The target is sulfurtransferase complex subunit TusB from Idiomarinaceae.

Target sequence: MTLHWIRHQTLTGWLKQHGQLLAANDKILLTDTALTELPATCDCGNAIYALSEESLATTLPDYIEQLDDKQWLELVLDCSQQLTW

Starting nanobody, numbered sequentially along the chain: QVQLVESGGALVQPGGSLRLSCAASGFSSDTLFMRWYRQAPGKEREWVATIIFYGDRTAYEDSVKGRFTISRDDARNTVYLQMNSLKPEDTAVYYCAKDDADEETHLLRTSWGQGTQVTVSS

Computed backbone of the complex, before any changes:
């Protein structure tokens, strides 16, 4: 199970370039630039997360699950591999 | 010679205080967070506290919340763990970890220190 922590690309751009590398149980975490230009819906099938405090700056689409700091840490460290983008 | 060096571990009485330091060779825009772990004899290493460099956000294990405070000093490339109201169950070797993004491989890279002994004798 791999975490894809997307920081410097939009979600749509990253999915277009790298989406075919997602395994079924891989997870996506969005921060920074990745929280811009979010599509209203996403059918990628993978769980998508954001930090709750960062989401207060914008309304996030329903497909994004918001995490507090402890939940974020558990997500990042419980995956067997973490890739940062 | 990028290393993490913990210091400040000591023998203290219950109710006492200690401040641990974790000195790094440097912080960069690729440093994502730093953590404190501890390992008591015969037990697994357990998480204690994290400082997330994005927004200086902090998180704590429930058993230390309200007693321990993690902080950083960028001028000294150092993270601290202020430990108050120490209890015998806080006795452990305390380790720091530094987590960096590797832009070439995209892997999260964790560096560990050697540990510092904290003993709280009843």
């Amino acid at each position: 199970m791999t975490l894809h922590w997307i920081r410097h690309q939009t979600l749509t751009g990253w999915l277009k370039q790298h989406g075919q590398l997602l395994a079924a149980n891989d997870k996506i975490l969005l921060t920074d630039t990745a929280l811009t230009e979010l599509p209203a819906t996403c059918d990628c099938g993978n769980a998508i997360y954001a930090l709750s405090e960062e989401s207060l700056a914008t309304t996030l689409p329903d497909y994004i699950e918001q995490l507090d700091d402890k939940q974020w840490l558990e997500l990042v460290l419980d995956c067997s591999q973490q890739l940062t983008w | 010679q990028v290393q993490l060096v913990e210091s400040g571990g000591a023998l203290v009485q219950p109710g006492g205080s200690l401040r641990l330091s974790c000195a790094a060779s440097g912080f960069s825009s690729d440093t994502l967070f730093m953590r404190w772990y501890r390992q008591a004899p015969g037990k697994e290493r357990e998480w204690v506290a994290t400082i997330i460099f994005y927004g200086d956000r902090t998180a704590y294990e429930d058993s230390v919340k309200g007693r321990f405070t993690i902080s950083r000093d960028d001028a000294r490339n150092t993270v601290y763990l202020q430990m108050n109201s120490l209890k015998p169950e806080d006795t452990a070797v305390y380790y720091c970890a530094k987590d960096d993004a590797d832009e070439e491989t995209h892997l999260l890279r964790t560096s560990w220190g050697q540990g510092t002994q904290v003993t709280v004798s009843s």

Every structure and every effect on binding described here is predicted by computation, not measured.

## Candidate 1: H106->F and L108->H

The starting nanobody has no reliable pose, so its CDR3 residues H106 and L108 have no assignable contacts. Is the variant with H106->F and L108->H better, worse or tied?

Prediction: Worse. It also lacks a reliable pose, so contacts cannot explain the decline. The starting design remains the template, the best design so far.

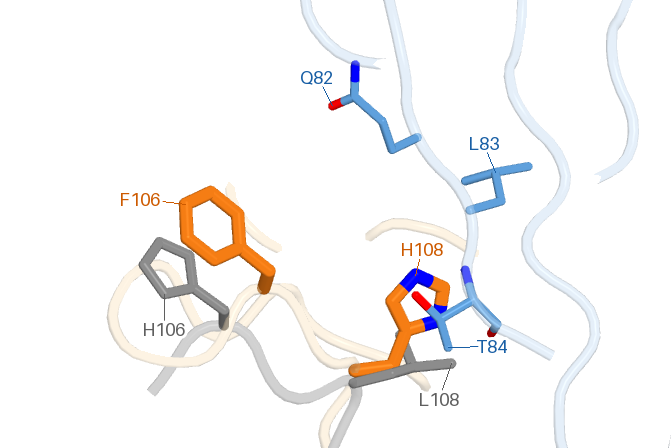
H106->F and L108->H near target Q82, L83 and T84, with the old binder laid onto the new pose (old side chains gray, new ones orange, target residues blue). Throughout, dashed lines are the polar contacts of just the one model drawn; only those that persist from model to model count as bonds in the text.

## Candidate 2: Y54->R

Binder Y54, in CDR2, likewise has no defined partners. Does Y54->R make a stronger binder?

Prediction: Yes, stronger. A credible pose appears, with R54 forming salt bridges to target D32 and E54. Pairing a positive side chain with these acidic loop residues probably anchors the nanobody. The substitution enters the template.

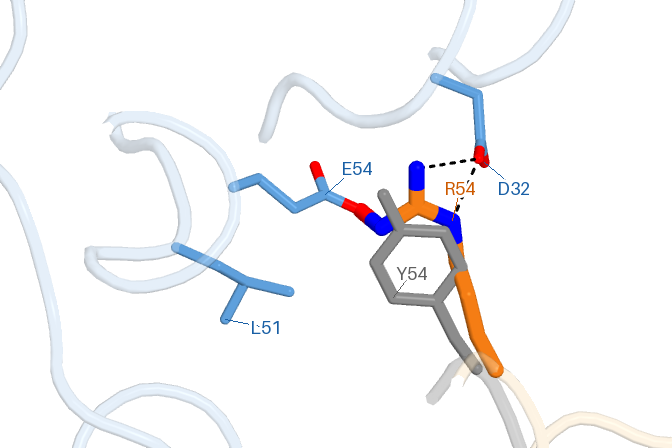
Y54->R with target D32, L51 and E54.

## Candidate 3: F33->Y and R57->V

Binder F33, in CDR1, rests against target W5, W72, L73, V76 and L77. Binder R57, in CDR2, forms salt bridges with target E53 and D69. How do F33->Y and R57->V together affect binding strength?

Prediction: It increases. The pose shifts: Y33 touches target W5 and V76 and hydrogen-bonds to Q82, while V57 lies against target D69, W72 and L73. Binder D30 gains a salt bridge to target R7, and binder L32 and W47 meet target T84 and L77, respectively. Binder R35, T50 and I52 each lose a contact.

The new arrangement may fit better overall, but this candidate cannot separate the two substitutions. Both are carried forward.

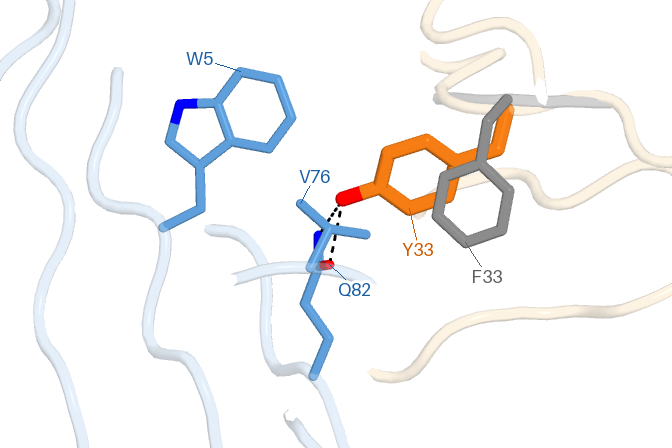
F33->Y with target W5, V76 and Q82, the old binder laid onto the new pose.

## Candidate 4: T58->F

Binder T58, in CDR2, only grazes target L73. Does T58->F compromise binding relative to the template?

Prediction: No, it roughly matches it. The phenylalanine also just brushes L73, so its extra hydrophobic surface apparently goes unused. The template keeps T58.

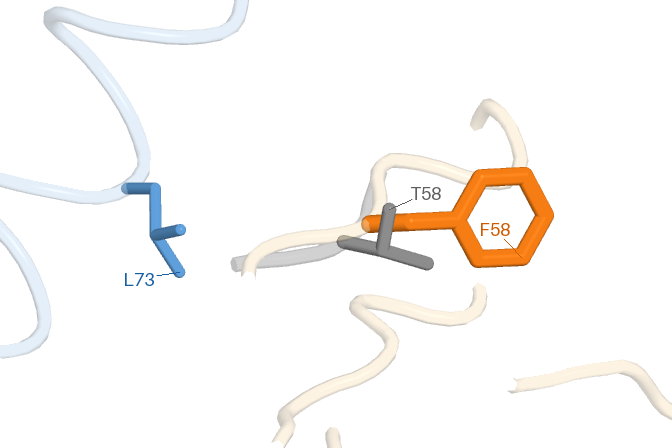
T58->F beside target L73.

## Candidate 5: I52->Y

Binder I52, in CDR2, sits against the target's helical W72 and L73. Is I52->Y bad news for binding?

Prediction: Yes, very bad news. The nanobody can no longer be placed reliably. A bulky ring may not fit so close to the helix, and the substitution is dropped.

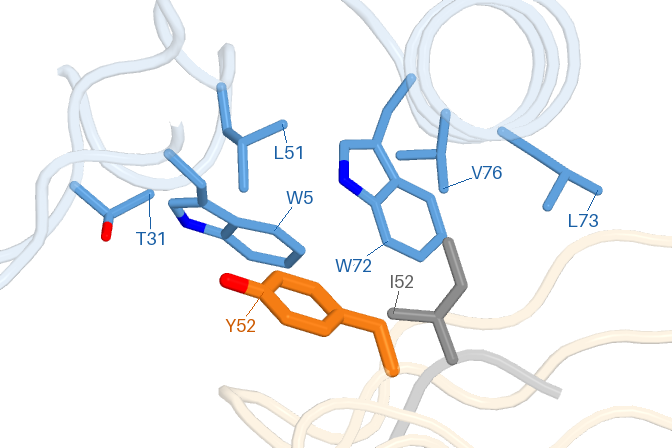
I52->Y among target W5, T31, L51, W72, L73 and V76.

## Candidate 6: Y33->H and V57->L

Binder Y33 contacts target W5, V76 and Q82, and binder V57 contacts target D69, W72 and L73. Does combining Y33->H with V57->L rate as better, worse or a tie?

Prediction: Far worse. No dependable pose remains. Histidine might fall short of Q82, or leucine might crowd the helix, but the blame cannot be assigned. Neither is kept.

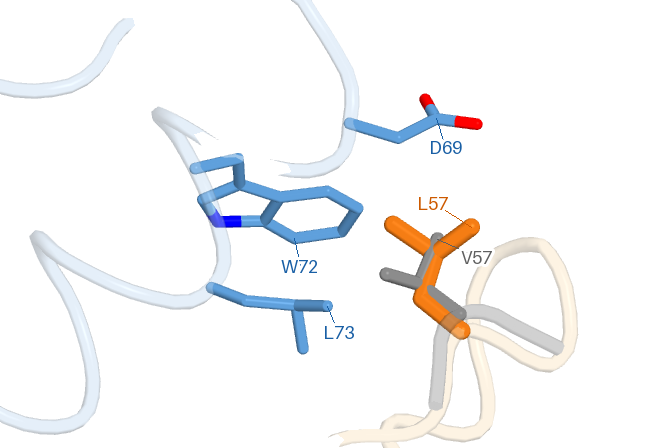
V57->L with target D69, W72 and L73.

## Candidate 7: L32->K

Binder L32, in CDR1, lies against the target's strand residues W5 and T84. Is the L32->K variant a stronger binder?

Prediction: No, it is much weaker. The pose becomes uncertain, plausibly because a charge is costly where leucine provides nonpolar packing. L32 stays.

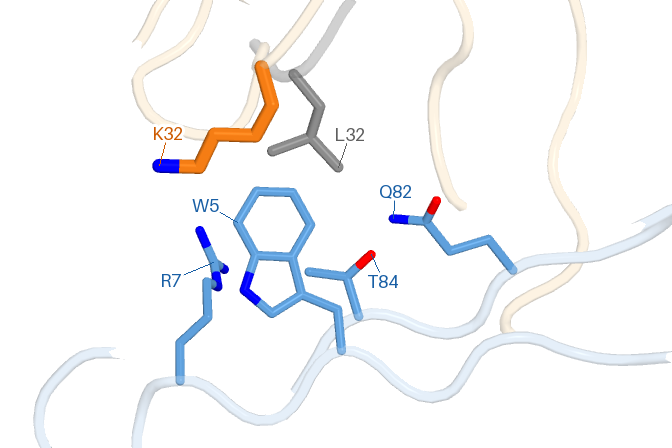
L32->K near target W5, R7, Q82 and T84, the variant laid onto the earlier design's pose.

## Candidate 8: G55->R

Binder G55, in CDR2, makes no consistent contact with the target. What does G55->R do to binding strength?

Prediction: Binding strength increases. R55 lies along target E53 and E54 and forms salt bridges with E54 and D69, while binder R54 gains packing against target E54. This acidic patch seems able to use a second positive charge. R55 joins the template.

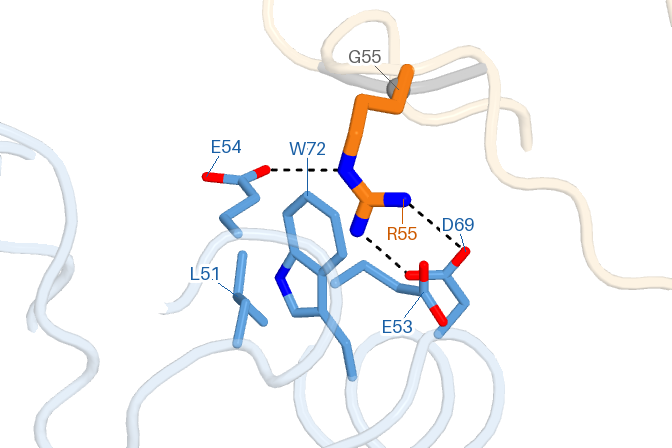
G55->R with target L51, E53, E54, D69 and W72.

## Candidate 9: Y33->F

Binder Y33 now touches target V76 and Q82, hydrogen-bonding to the latter. Does Y33->F compromise binding?

Prediction: Yes, severely. F33 touches target W5 and V76 but has no bond to Q82, and binder L32 loses target T84. Since only a hydroxyl is removed, its hydrogen bond probably helps hold CDR1 in place. Y33 is retained.

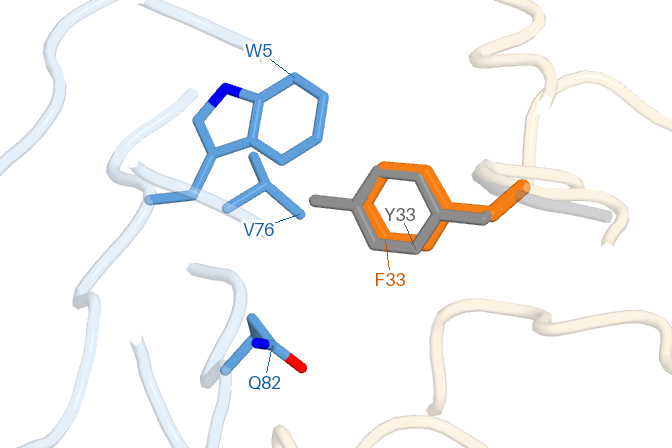
Y33->F with target W5, V76 and Q82.

## Candidate 10: R54->A

Binder R54 contacts target W5, T31, E54 and W72, with salt bridges to D32 and E54. Is R54->A bad news for binding?

Prediction: Yes, it is a large setback. Alanine only skims target W5 and W72, and both salt bridges vanish. Binder R55 also loses target E53 and D69, and binder V57 loses target L73. New packing by binder Y33, T50 and L107 apparently cannot replace the charged anchor. R54 stays.

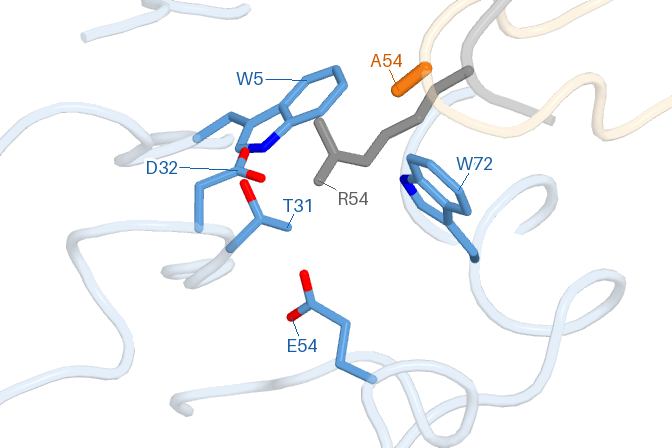
R54->A with target W5, T31, D32, E54 and W72.

## Candidate 11: L107->R

Binder L107, in CDR3, leans on target L83. Which tag fits L107->R: better, worse or tie?

Prediction: Tie. Arginine keeps the L83 contact and adds a hydrogen bond to target Q81, which may merely replace bonds to water. The template is unchanged.

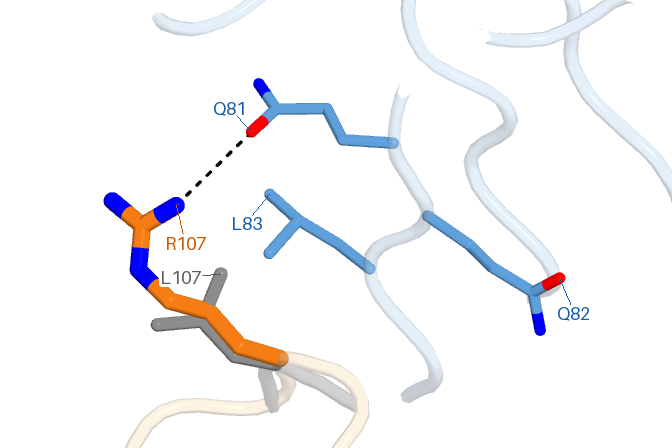
L107->R with target Q81, Q82 and L83.

## Candidate 12: A101->N

Binder A101, in CDR3, touches target T84. Does A101->N give a stronger binder?

Prediction: No, it binds about as well. Asparagine keeps that contact and hydrogen-bonds to the T84 backbone, while binder L107 reaches target Q81. The cost of stripping water from the amide may cancel the gain. A101 remains.

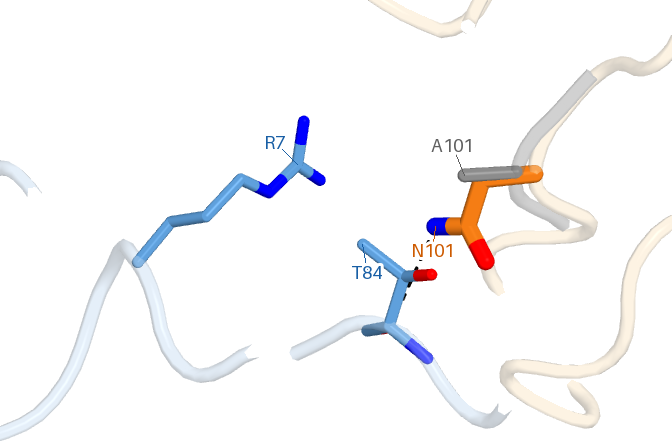
A101->N with target R7 and T84.

## Candidate 13: R55->Y

Binder R55 lies along target E53 and E54 and pairs its charge with E54 and D69. What is the impact of R55->Y on binding strength?

Prediction: It decreases. Tyrosine preserves the packing and hydrogen-bonds to target E54, but the salt bridges are gone. Charge therefore seems to be much of arginine's advantage here. R55 is kept.

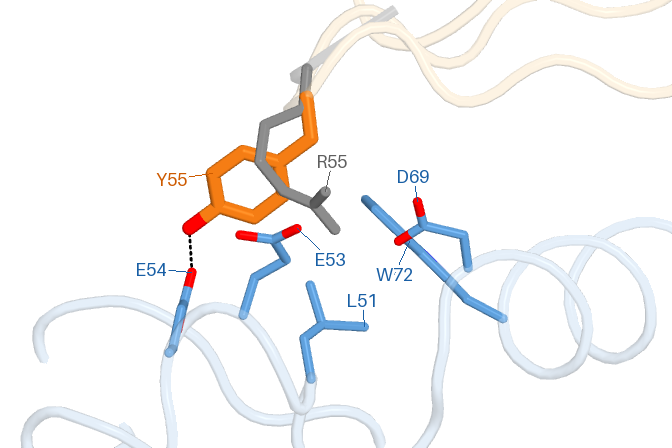
R55->Y with target L51, E53, E54, D69 and W72.

## Candidate 14: L107->G

The template's L107 rests on target L83. Does removing its side chain with L107->G compromise binding?

Prediction: No, it about matches the template. Glycine makes only glancing contact with target Q82 and L83. Together with the arginine result, this suggests that the side chain contributes little. L107 stays.

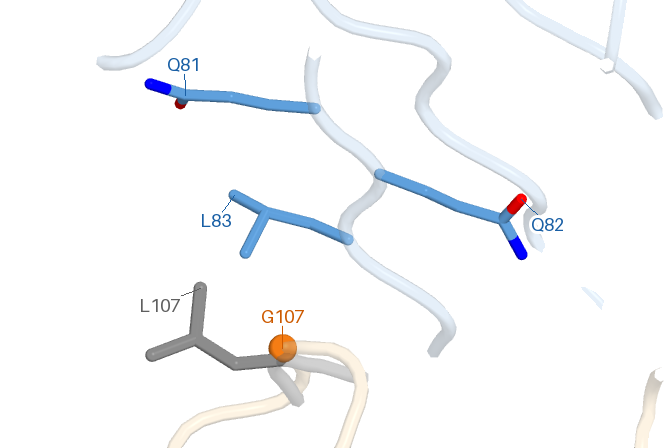
L107->G with target Q81, Q82 and L83.

## Candidate 15: R54->Y

Binder R54 forms salt bridges to target D32 and E54 and also touches W5, T31 and W72. Is restoring the original residue with R54->Y bad news?

Prediction: Yes, binding is far weaker. Tyrosine contacts all those target residues plus L51, and hydrogen-bonds to both acids. As with alanine, the likely problem is the missing positive charge, which even extensive contact does not offset. The template keeps R54.

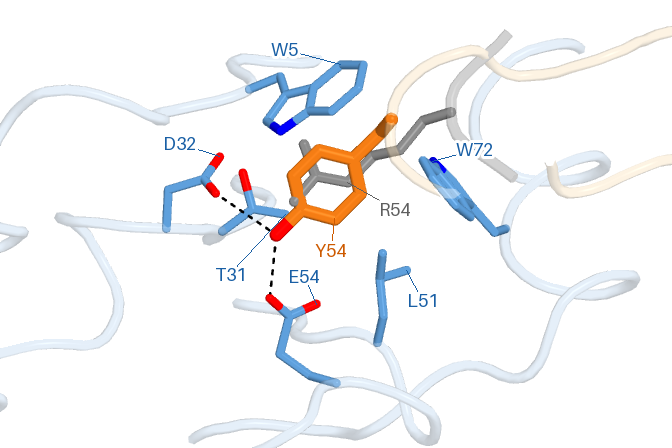
R54->Y with target W5, T31, D32, L51, E54 and W72.

## Candidate 16: Y33->K

Binder Y33 sits against target V76 and hydrogen-bonds to Q82. Does Y33->K come out better, worse or tied?

Prediction: Far worse. Lysine hardly reaches V76 and misses Q82. Binder R55 trades its salt bridge with target E54 for one with E53, and binder S29 and I52 gain contacts with target R7 and V76, respectively. A flexible, charged chain seems a poor replacement for a ring that presents a hydroxyl. Y33 stays.

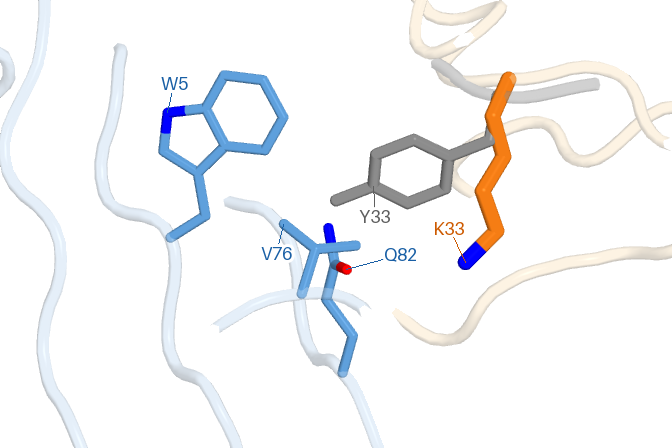
Y33->K with target W5, V76 and Q82.

## Candidate 17: I52->S

Binder I52 contacts target W72 and L73. Is the I52->S variant a stronger binder?

Prediction: Yes, stronger. Serine keeps W72 but gives up L73, and binder L107 gains target Q81. The contacts alone do not clearly explain the improvement. A small residue may let CDR2 settle more easily, which would also fit tyrosine's poor result here. S52 is adopted.

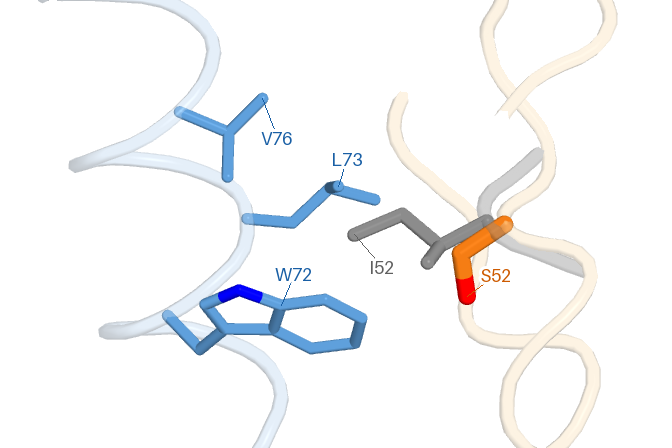
I52->S with target W72, L73 and V76.

## What the predictions favor

Candidate 17 is the best design overall, carrying F33->Y, I52->S, Y54->R, G55->R and R57->V. It is predicted to bind far better than the starting nanobody, with a confidently modelled interface.

Final sequence: QVQLVESGGALVQPGGSLRLSCAASGFSSDTLYMRWYRQAPGKEREWVATISFRRDVTAYEDSVKGRFTISRDDARNTVYLQMNSLKPEDTAVYYCAKDDADEETHLLRTSWGQGTQVTVSS

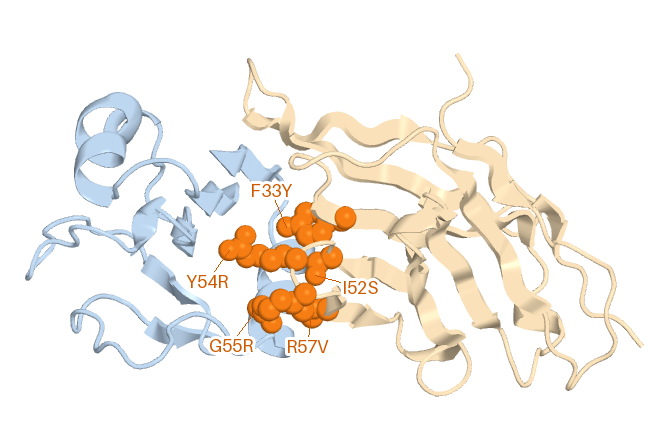
The final complex, with the target pale blue, the binder pale orange and side chains that differ from the start as orange spheres.

The predictions favor arginines at binder positions 54 and 55, facing the acidic patch of target D32, E53, E54 and D69. In CDR1 they favor tyrosine at 33, with its ring on target V76 and its hydroxyl bonded to Q82, and nonpolar leucine at 32 against target W5 and T84. Beside target W72, binder position 52 does best with a small serine.

Binder W47, T50, V57 and A59 cover the target helix, binder D30 pairs with target R7, and binder H106 hydrogen-bonds to the backbone of target T84, though none of these is tested alone. The substitutions tried at binder positions 58, 101 and 107 make little predicted difference, even when they add hydrogen bonds.

In the binder, the predictions argue against neutral residues at 54 or 55, lysine at 32 or 33, loss of the hydroxyl at 33, and a bulky ring at 52.